The site on this response regulator receiver domain-containing protein from Flavobacterium is a patch of largely nonpolar side chains rimmed by lysines and acids. A binder has to cover the greasy middle without burying an unpartnered charge. Every structure here was predicted and every binding outcome inferred from those predictions, with nothing measured.

Target: MKKSVLIIDNDPIYRTISQKIIEKLDLAETIFVEKNGYTAIDFIINVLATKSKLPEIIFLDIEMPVMNGWEFMDEYCKIENTLLTGIEIYIVSSSISQVDKDKAKSYSEIKDFISKPLTIENLKTILG

Starting binder: SLEGMTQEEKIKEVKRMIRENLAILLELMNELKAEVEDEEIKARIKSIFLQIMPKEVRQLMAKL

A model of the two together, with the target as the first chain:
């Protein structure tokens, strides 16, 4: 079955293109978009509070204003683990540094670290 | 899957699948560029799509 997706990325052009590609290729059941870590955390807390359906896949940008991707992960990890079971987080970064890759591995919630942009093959592998 | 196909048939089928995705992406790129008046933003849209597409497609798009 197709999965629900949350895209967290501060670049409105990339965010729009990513969403449209996923929609056009029919790769997701539902697509949520947020522009930074703060609005993304607020979204997740609201979904939990209203008992709405959580995203199953999160594509998380690192370099964002207000609340960056690492700050998002720190807030995300404060939420009770049992409430977020089964959510897979993929870091999507324009920078490929070993420091960032190693930091991603320190979070058990992060499934993989991928170079931006998400390619057609990335999307089909993760969502297909 | 490609099970039961000759090597030549497998190559043709993979190329067909790539062309189908390419046609969809090119159409979407043109639709998004048409919604925007700013030439700098149009160029940014093209750049992002080129990076999403396979390398062989990127080389062809650079000639257009």

The 64-residue minibinder laid two helices across the site, mainly against target I13, I17 and I21. Each trial edited the template, meaning the best binder so far.

## Trial 1: Proline

With I to P at position 45, predicted affinity fell sharply. I45, in the binder's second helix, had rested against target I17, and the variant could not be placed reliably. Proline lacks a backbone amide hydrogen, so it probably disturbed the helix as well as that packing.

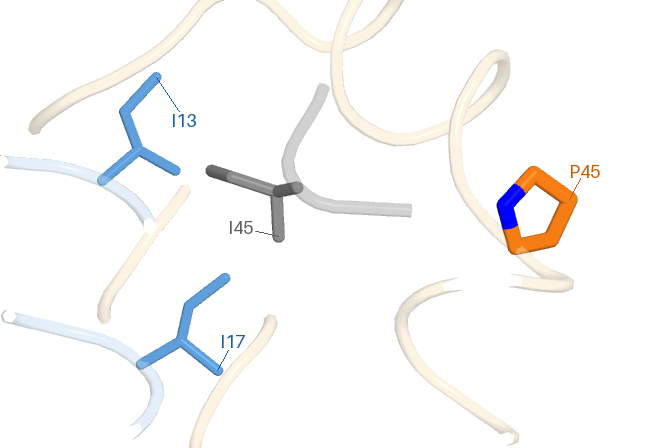
I to P at 45 near target I13 and I17, overlaid on the template's pose, with the old side chain gray, the new orange and target residues blue. These views use one predicted model apiece and draw its polar contacts as dashes; the discussion ignores those that don't recur across predictions.

## Trial 2: Positions 25, 32 and 45

Following L to I at position 25, L to K at 32 and I to V at 45, the binder was predicted to hold less tightly. Its first-helix L25 had met target I21, while its L32 and I45 shared target I17. No dependable pose remained. Reshaped packing or the new charge could have been responsible.

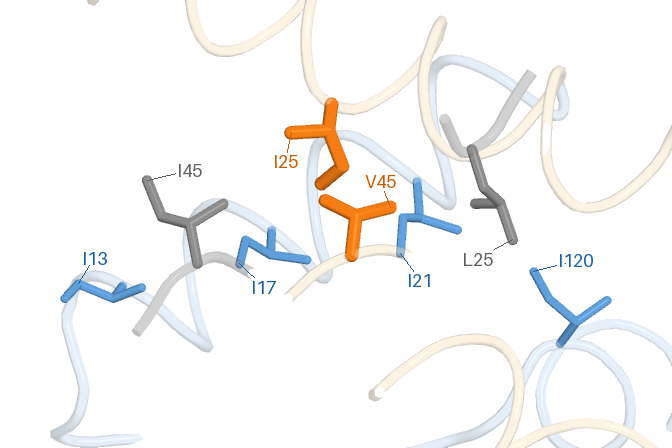
L to I at 25 and I to V at 45 on the template's pose, with target I13, I17, I21 and I120.

## Trial 3: Three polar replacements

N to D at position 21, I to Q at 24 and I to E at 52 made predicted binding much weaker, leaving the pose uncertain. Binder N21 had only grazed the target, but I24 had covered target K24 and L25, and I52 had nestled among target I21, P117, T119 and I120. Burying glutamate there would be costly, though this trial could not single it out.

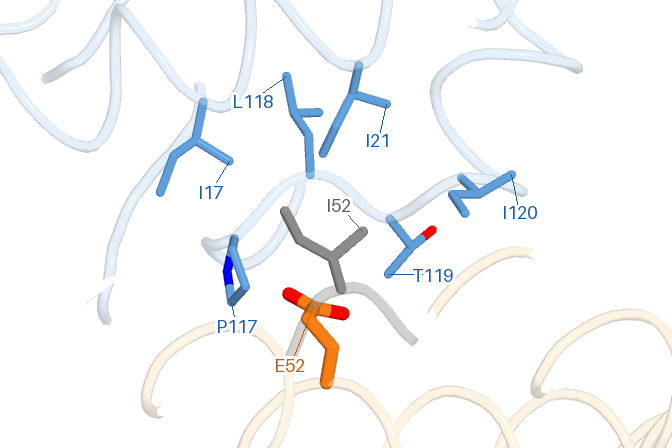
I to E at 52, with target I17, I21 and P117 through I120.

## Trial 4: Positions 25, 44 and 52

Owing to L to Y at position 25, R to L at 44 and I to V at 52, the modelled complex weakened greatly and had no settled arrangement. Leucine could not replace binder R44's salt bridge to target D11. Tyrosine also added bulk near target I21 while valine removed some, so the cause was ambiguous.

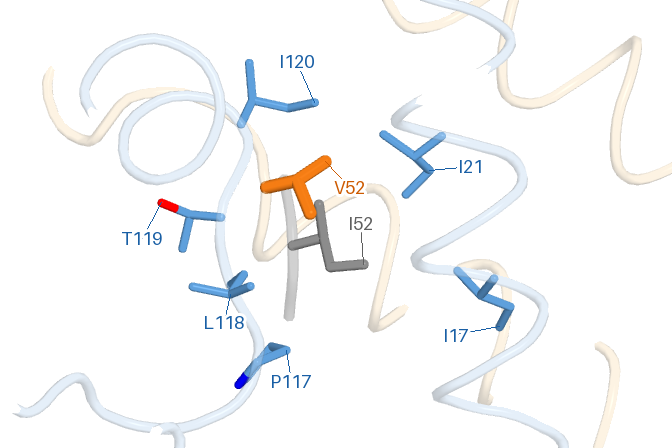
I to V at 52 on the template's pose, with target I17, I21 and P117 through I120.

## Trial 5: Along the first helix

For the variant with N to Q at position 21, L to Q at 28 and L to I at 32, computed affinity dropped steeply. The binder's two leucines had lain against target I17, K20 and I21, and its position was now unresolved. A polar amide at 28 plausibly suited that surface poorly, although the other edits may have contributed.

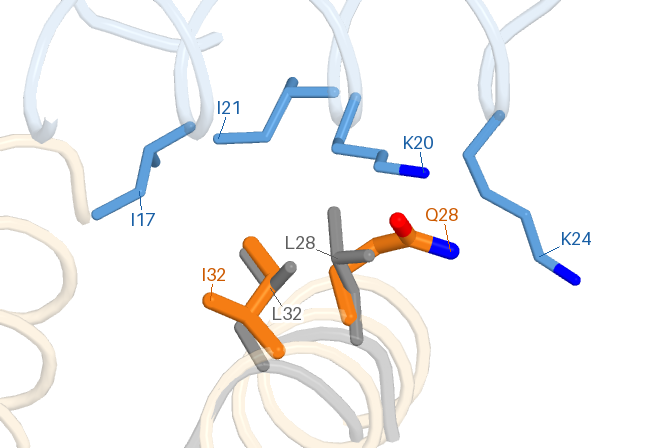
L to Q at 28 and L to I at 32, with target I17, K20, I21 and K24.

## Trial 6: Positions 24, 32 and 44

After I to L at position 24, L to K at 32 and R to E at 44, far looser binding was expected. No trustworthy pose emerged. In the old arrangement, glutamate would have faced target D11, turning attraction into repulsion, and lysine would have brought charge to target I17. Either could have mattered, as could the altered shape beside target L25.

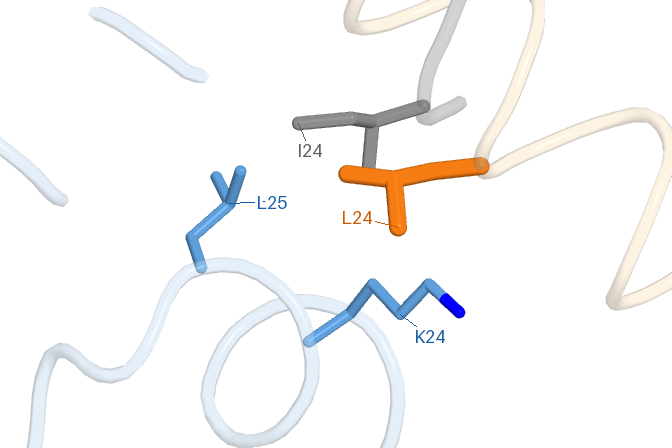
I to L at 24 on the template's pose, with target K24 and L25.

## Trial 7: A shorter acid

E to D at position 56 made predicted binding essentially no different. Neither acid at this second-helix position kept a regular contact with the target, although binder N21 settled closer to target L25.

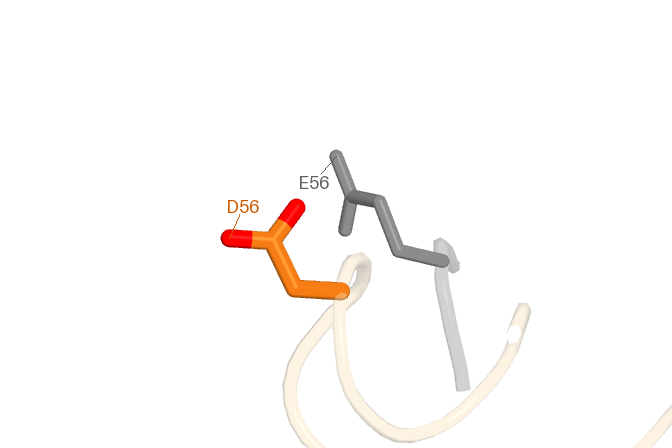
E to D at 56, with no target residue near enough to draw.

## Trial 8: Glycine

With N to G at position 21, the modelled complex weakened and its pose became doubtful. The asparagine had merely brushed target L25 and K124, so lost contact explained little. Glycine's flexibility may have loosened the first helix.

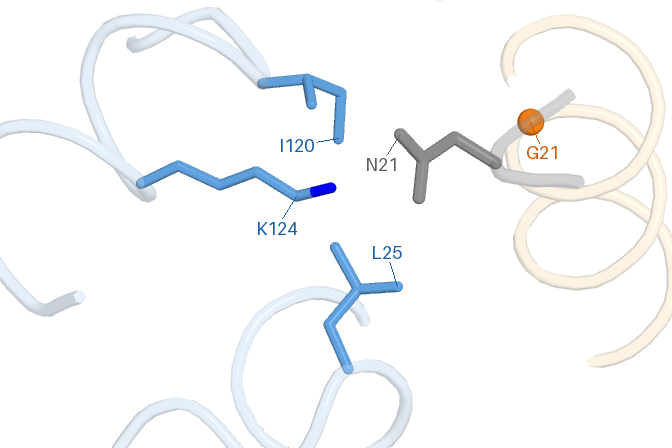
N to G at 21 on the template's pose, with target L25, I120 and K124.

## Trial 9: Aspartate

With N to D at position 21, predicted affinity rose sharply, and this variant became the template. Aspartate formed a salt bridge with target K124 and lay against target I120. Binder L22 also reached I120, and binder L25 met target L25. The new charge pair seemed to outweigh binder I24's lost contact with target K24 and binder R19's approach to the like-charged K124. Trial 3's loss therefore probably involved its other edits.

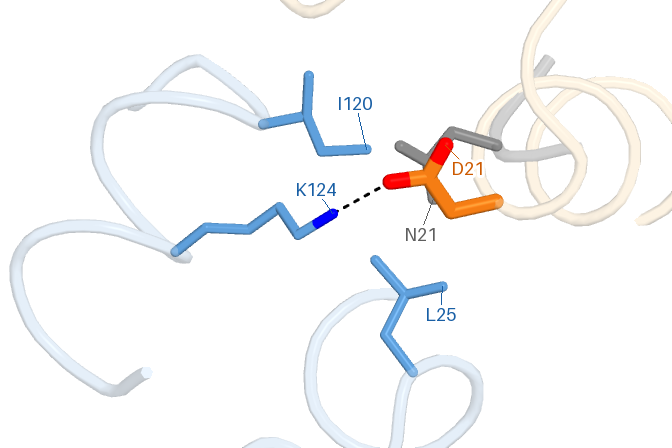
N to D at 21, with target L25, I120 and K124.

## Trial 10: Position 56 again

Following E to D at position 56, the binder was expected to hold about as tightly as the D21 template. Again, neither side chain engaged the target consistently.

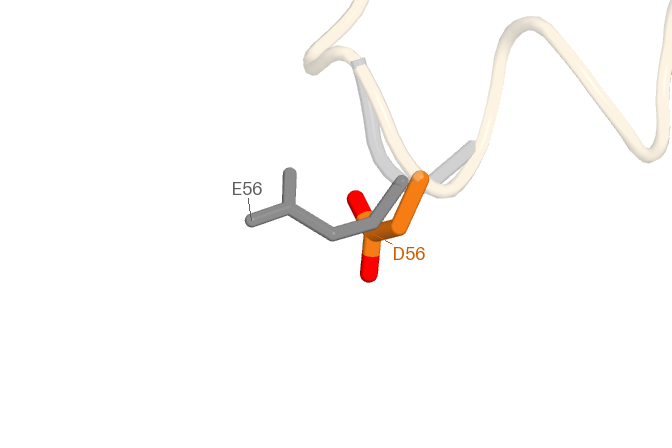
E to D at 56, with no target residue within drawing range.

## Trial 11: Alanine

L to A at position 32 made predicted binding weaker. The leucine's light touch on target I17 vanished, as did binder E31's salt bridge to target K24 and binder I41's contact with target I13. Binder I24 and I48 picked up some packing, apparently too little to compensate. The leucine may have helped seat its neighbours.

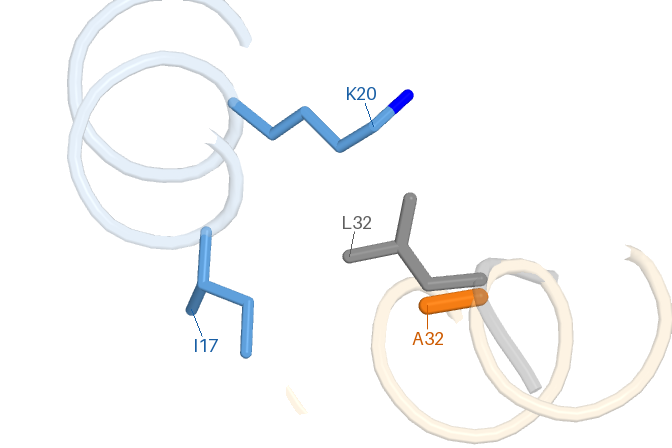
L to A at 32, with target I17 and K20.

## Trial 12: Along the second helix

Under I to V at position 41, E to D at 56 and M to L at 61, the modelled complex stayed about as strong. The shorter valine only skimmed target I13, suggesting that close packing there was dispensable. Positions 56 and 61 had no lasting target contact before or after.

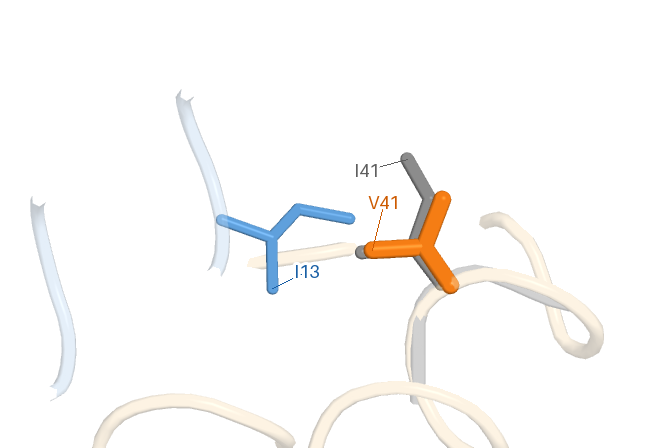
I to V at 41, with target I13.

## Trial 13: Loop and helix

With V to S at position 36, I to V at 41 and E to D at 56, computed affinity was roughly maintained. This time valine kept the packing against target I13, while loop position 36 and position 56 stayed out of the interface. The D21 template was retained.

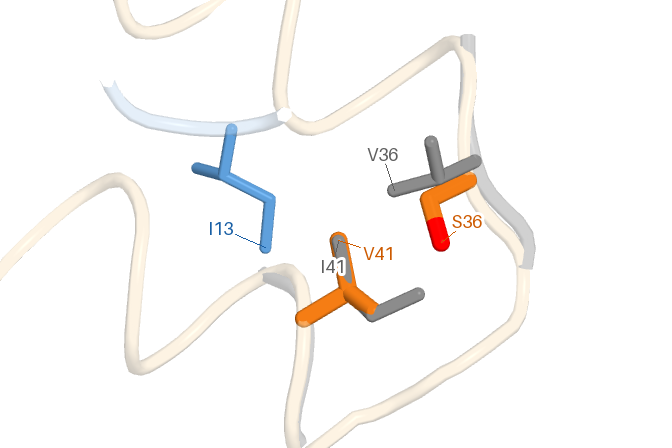
I to V at 41 and V to S at 36, with target I13.

## Trial 14: Positions 21, 22 and 31

After D to Q at position 21, L to W at 22 and E to A at 31, the binder was predicted to hold far less tightly. All three positions disengaged, giving up salt bridges to target K124 and K24 and packing on target I120. Binder E56 also came near the like-charged target E121. Losing the charge pairs was a likely cause, though tryptophan's bulk could have contributed.

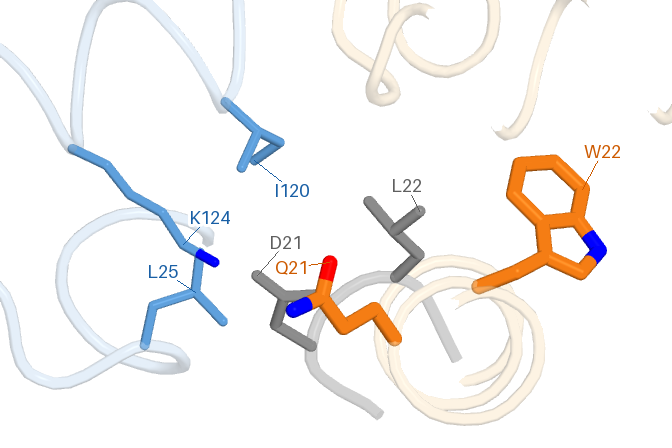
D to Q at 21 and L to W at 22, with target L25, I120 and K124.

## Trial 15: Positions 21, 25 and 41

D to R at position 21, L to H at 25 and I to T at 41 made predicted binding stronger, and all three were carried forward. Arginine kept the contact with target I120 and bridged to target E121, despite lying near the positive K124. Histidine retained I120 but gave up target I21 and L25, while threonine still met target I13.

The binder appeared to shift: its L22 left I120, its I24 arrived there, and its E27 paired with target K24. No edit could be credited individually.

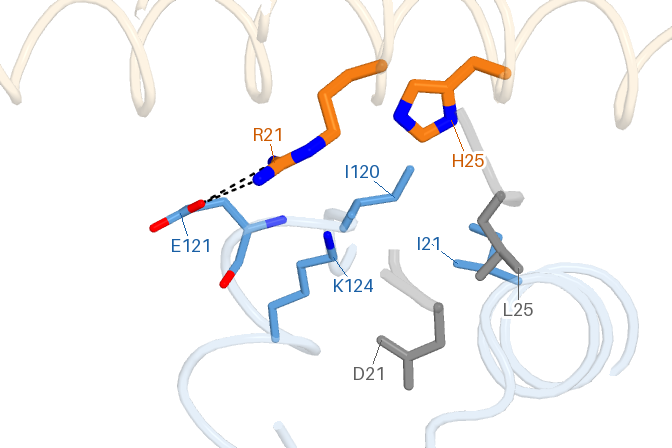
D to R at 21 and L to H at 25, with the old binder overlaid on the new pose beside target I21, I120, E121 and K124.

## Trial 16: Arginine

With M to R at position 17, the modelled complex held much as before. Neither side chain at this first-helix position reliably reached the target, and binder L28's regained contact with target K20 brought no clear benefit. The template was unchanged.

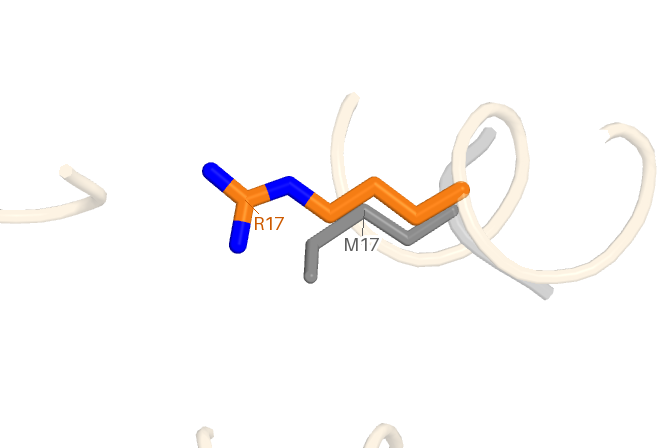
M to R at 17, with no target residue close enough to show.

## Trial 17: Positions 21, 41 and 56

With R to D at position 21, T to V at 41 and E to D at 56, predicted affinity decreased greatly, and no reliable pose was found. Each residue had been acceptable earlier, but the surroundings had changed. Binder E56 now lay against target T119 and I120 and hydrogen-bonded to the backbone of I120 and E121, which a shorter acid might not reach. Aspartate at 21 also forfeited the bridge to target E121. These explanations could not be separated.

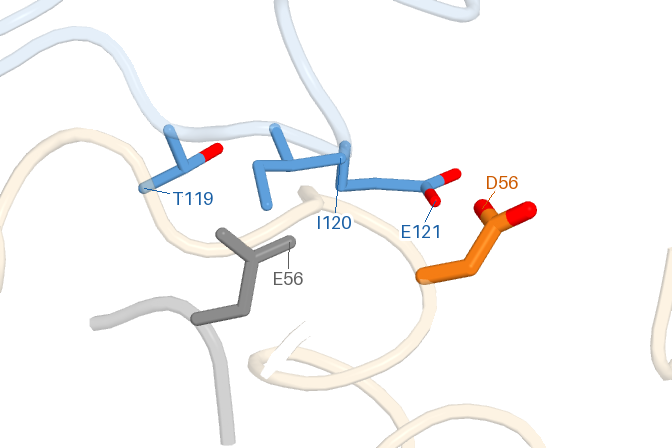
E to D at 56 on the template's pose, with target T119, I120 and E121.

## What the target wants

The best design came from trial 15. It differed from the start by R21, H25 and T41, had a confidently modelled interface and was predicted to bind far more strongly.

Final binder: SLEGMTQEEKIKEVKRMIRERLAIHLELMNELKAEVEDEETKARIKSIFLQIMPKEVRQLMAKL

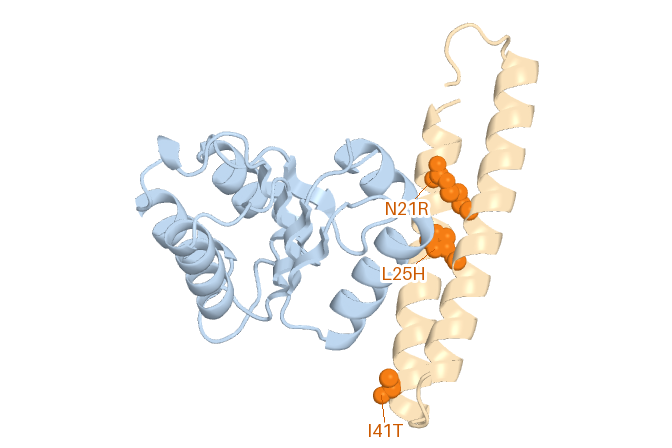
The whole final complex, with the target pale blue, the binder pale orange and side chains that differ from the start as orange spheres.

The predictions favor large nonpolar side chains at binder positions 28, 32, 48, 49 and 52, covering target I13, Y14, I17, I21 and P117, with binder I24 and H25 against target I120. Position 41 accepted isoleucine, valine or threonine.

Around the rim, they favor complementary charges: binder R44 for target D11, E27 and E31 for target K24, and R21 and K63 for target E121. Aspartate at 21 also served, through target K124, in the earlier arrangement. Binder K55, E56 and Q59 supplied hydrogen bonds along target S115 to E121, though several of these rim contacts were never tested alone.

The predictions argue against proline at 45, glycine at 21 and alanine at 32. Less certainly, since the evidence came from combined edits, they discourage polar replacements at 24, 28, 32 and 52 and the removal of rim salt bridges. An edit tolerated on one template needs checking again once the binder shifts.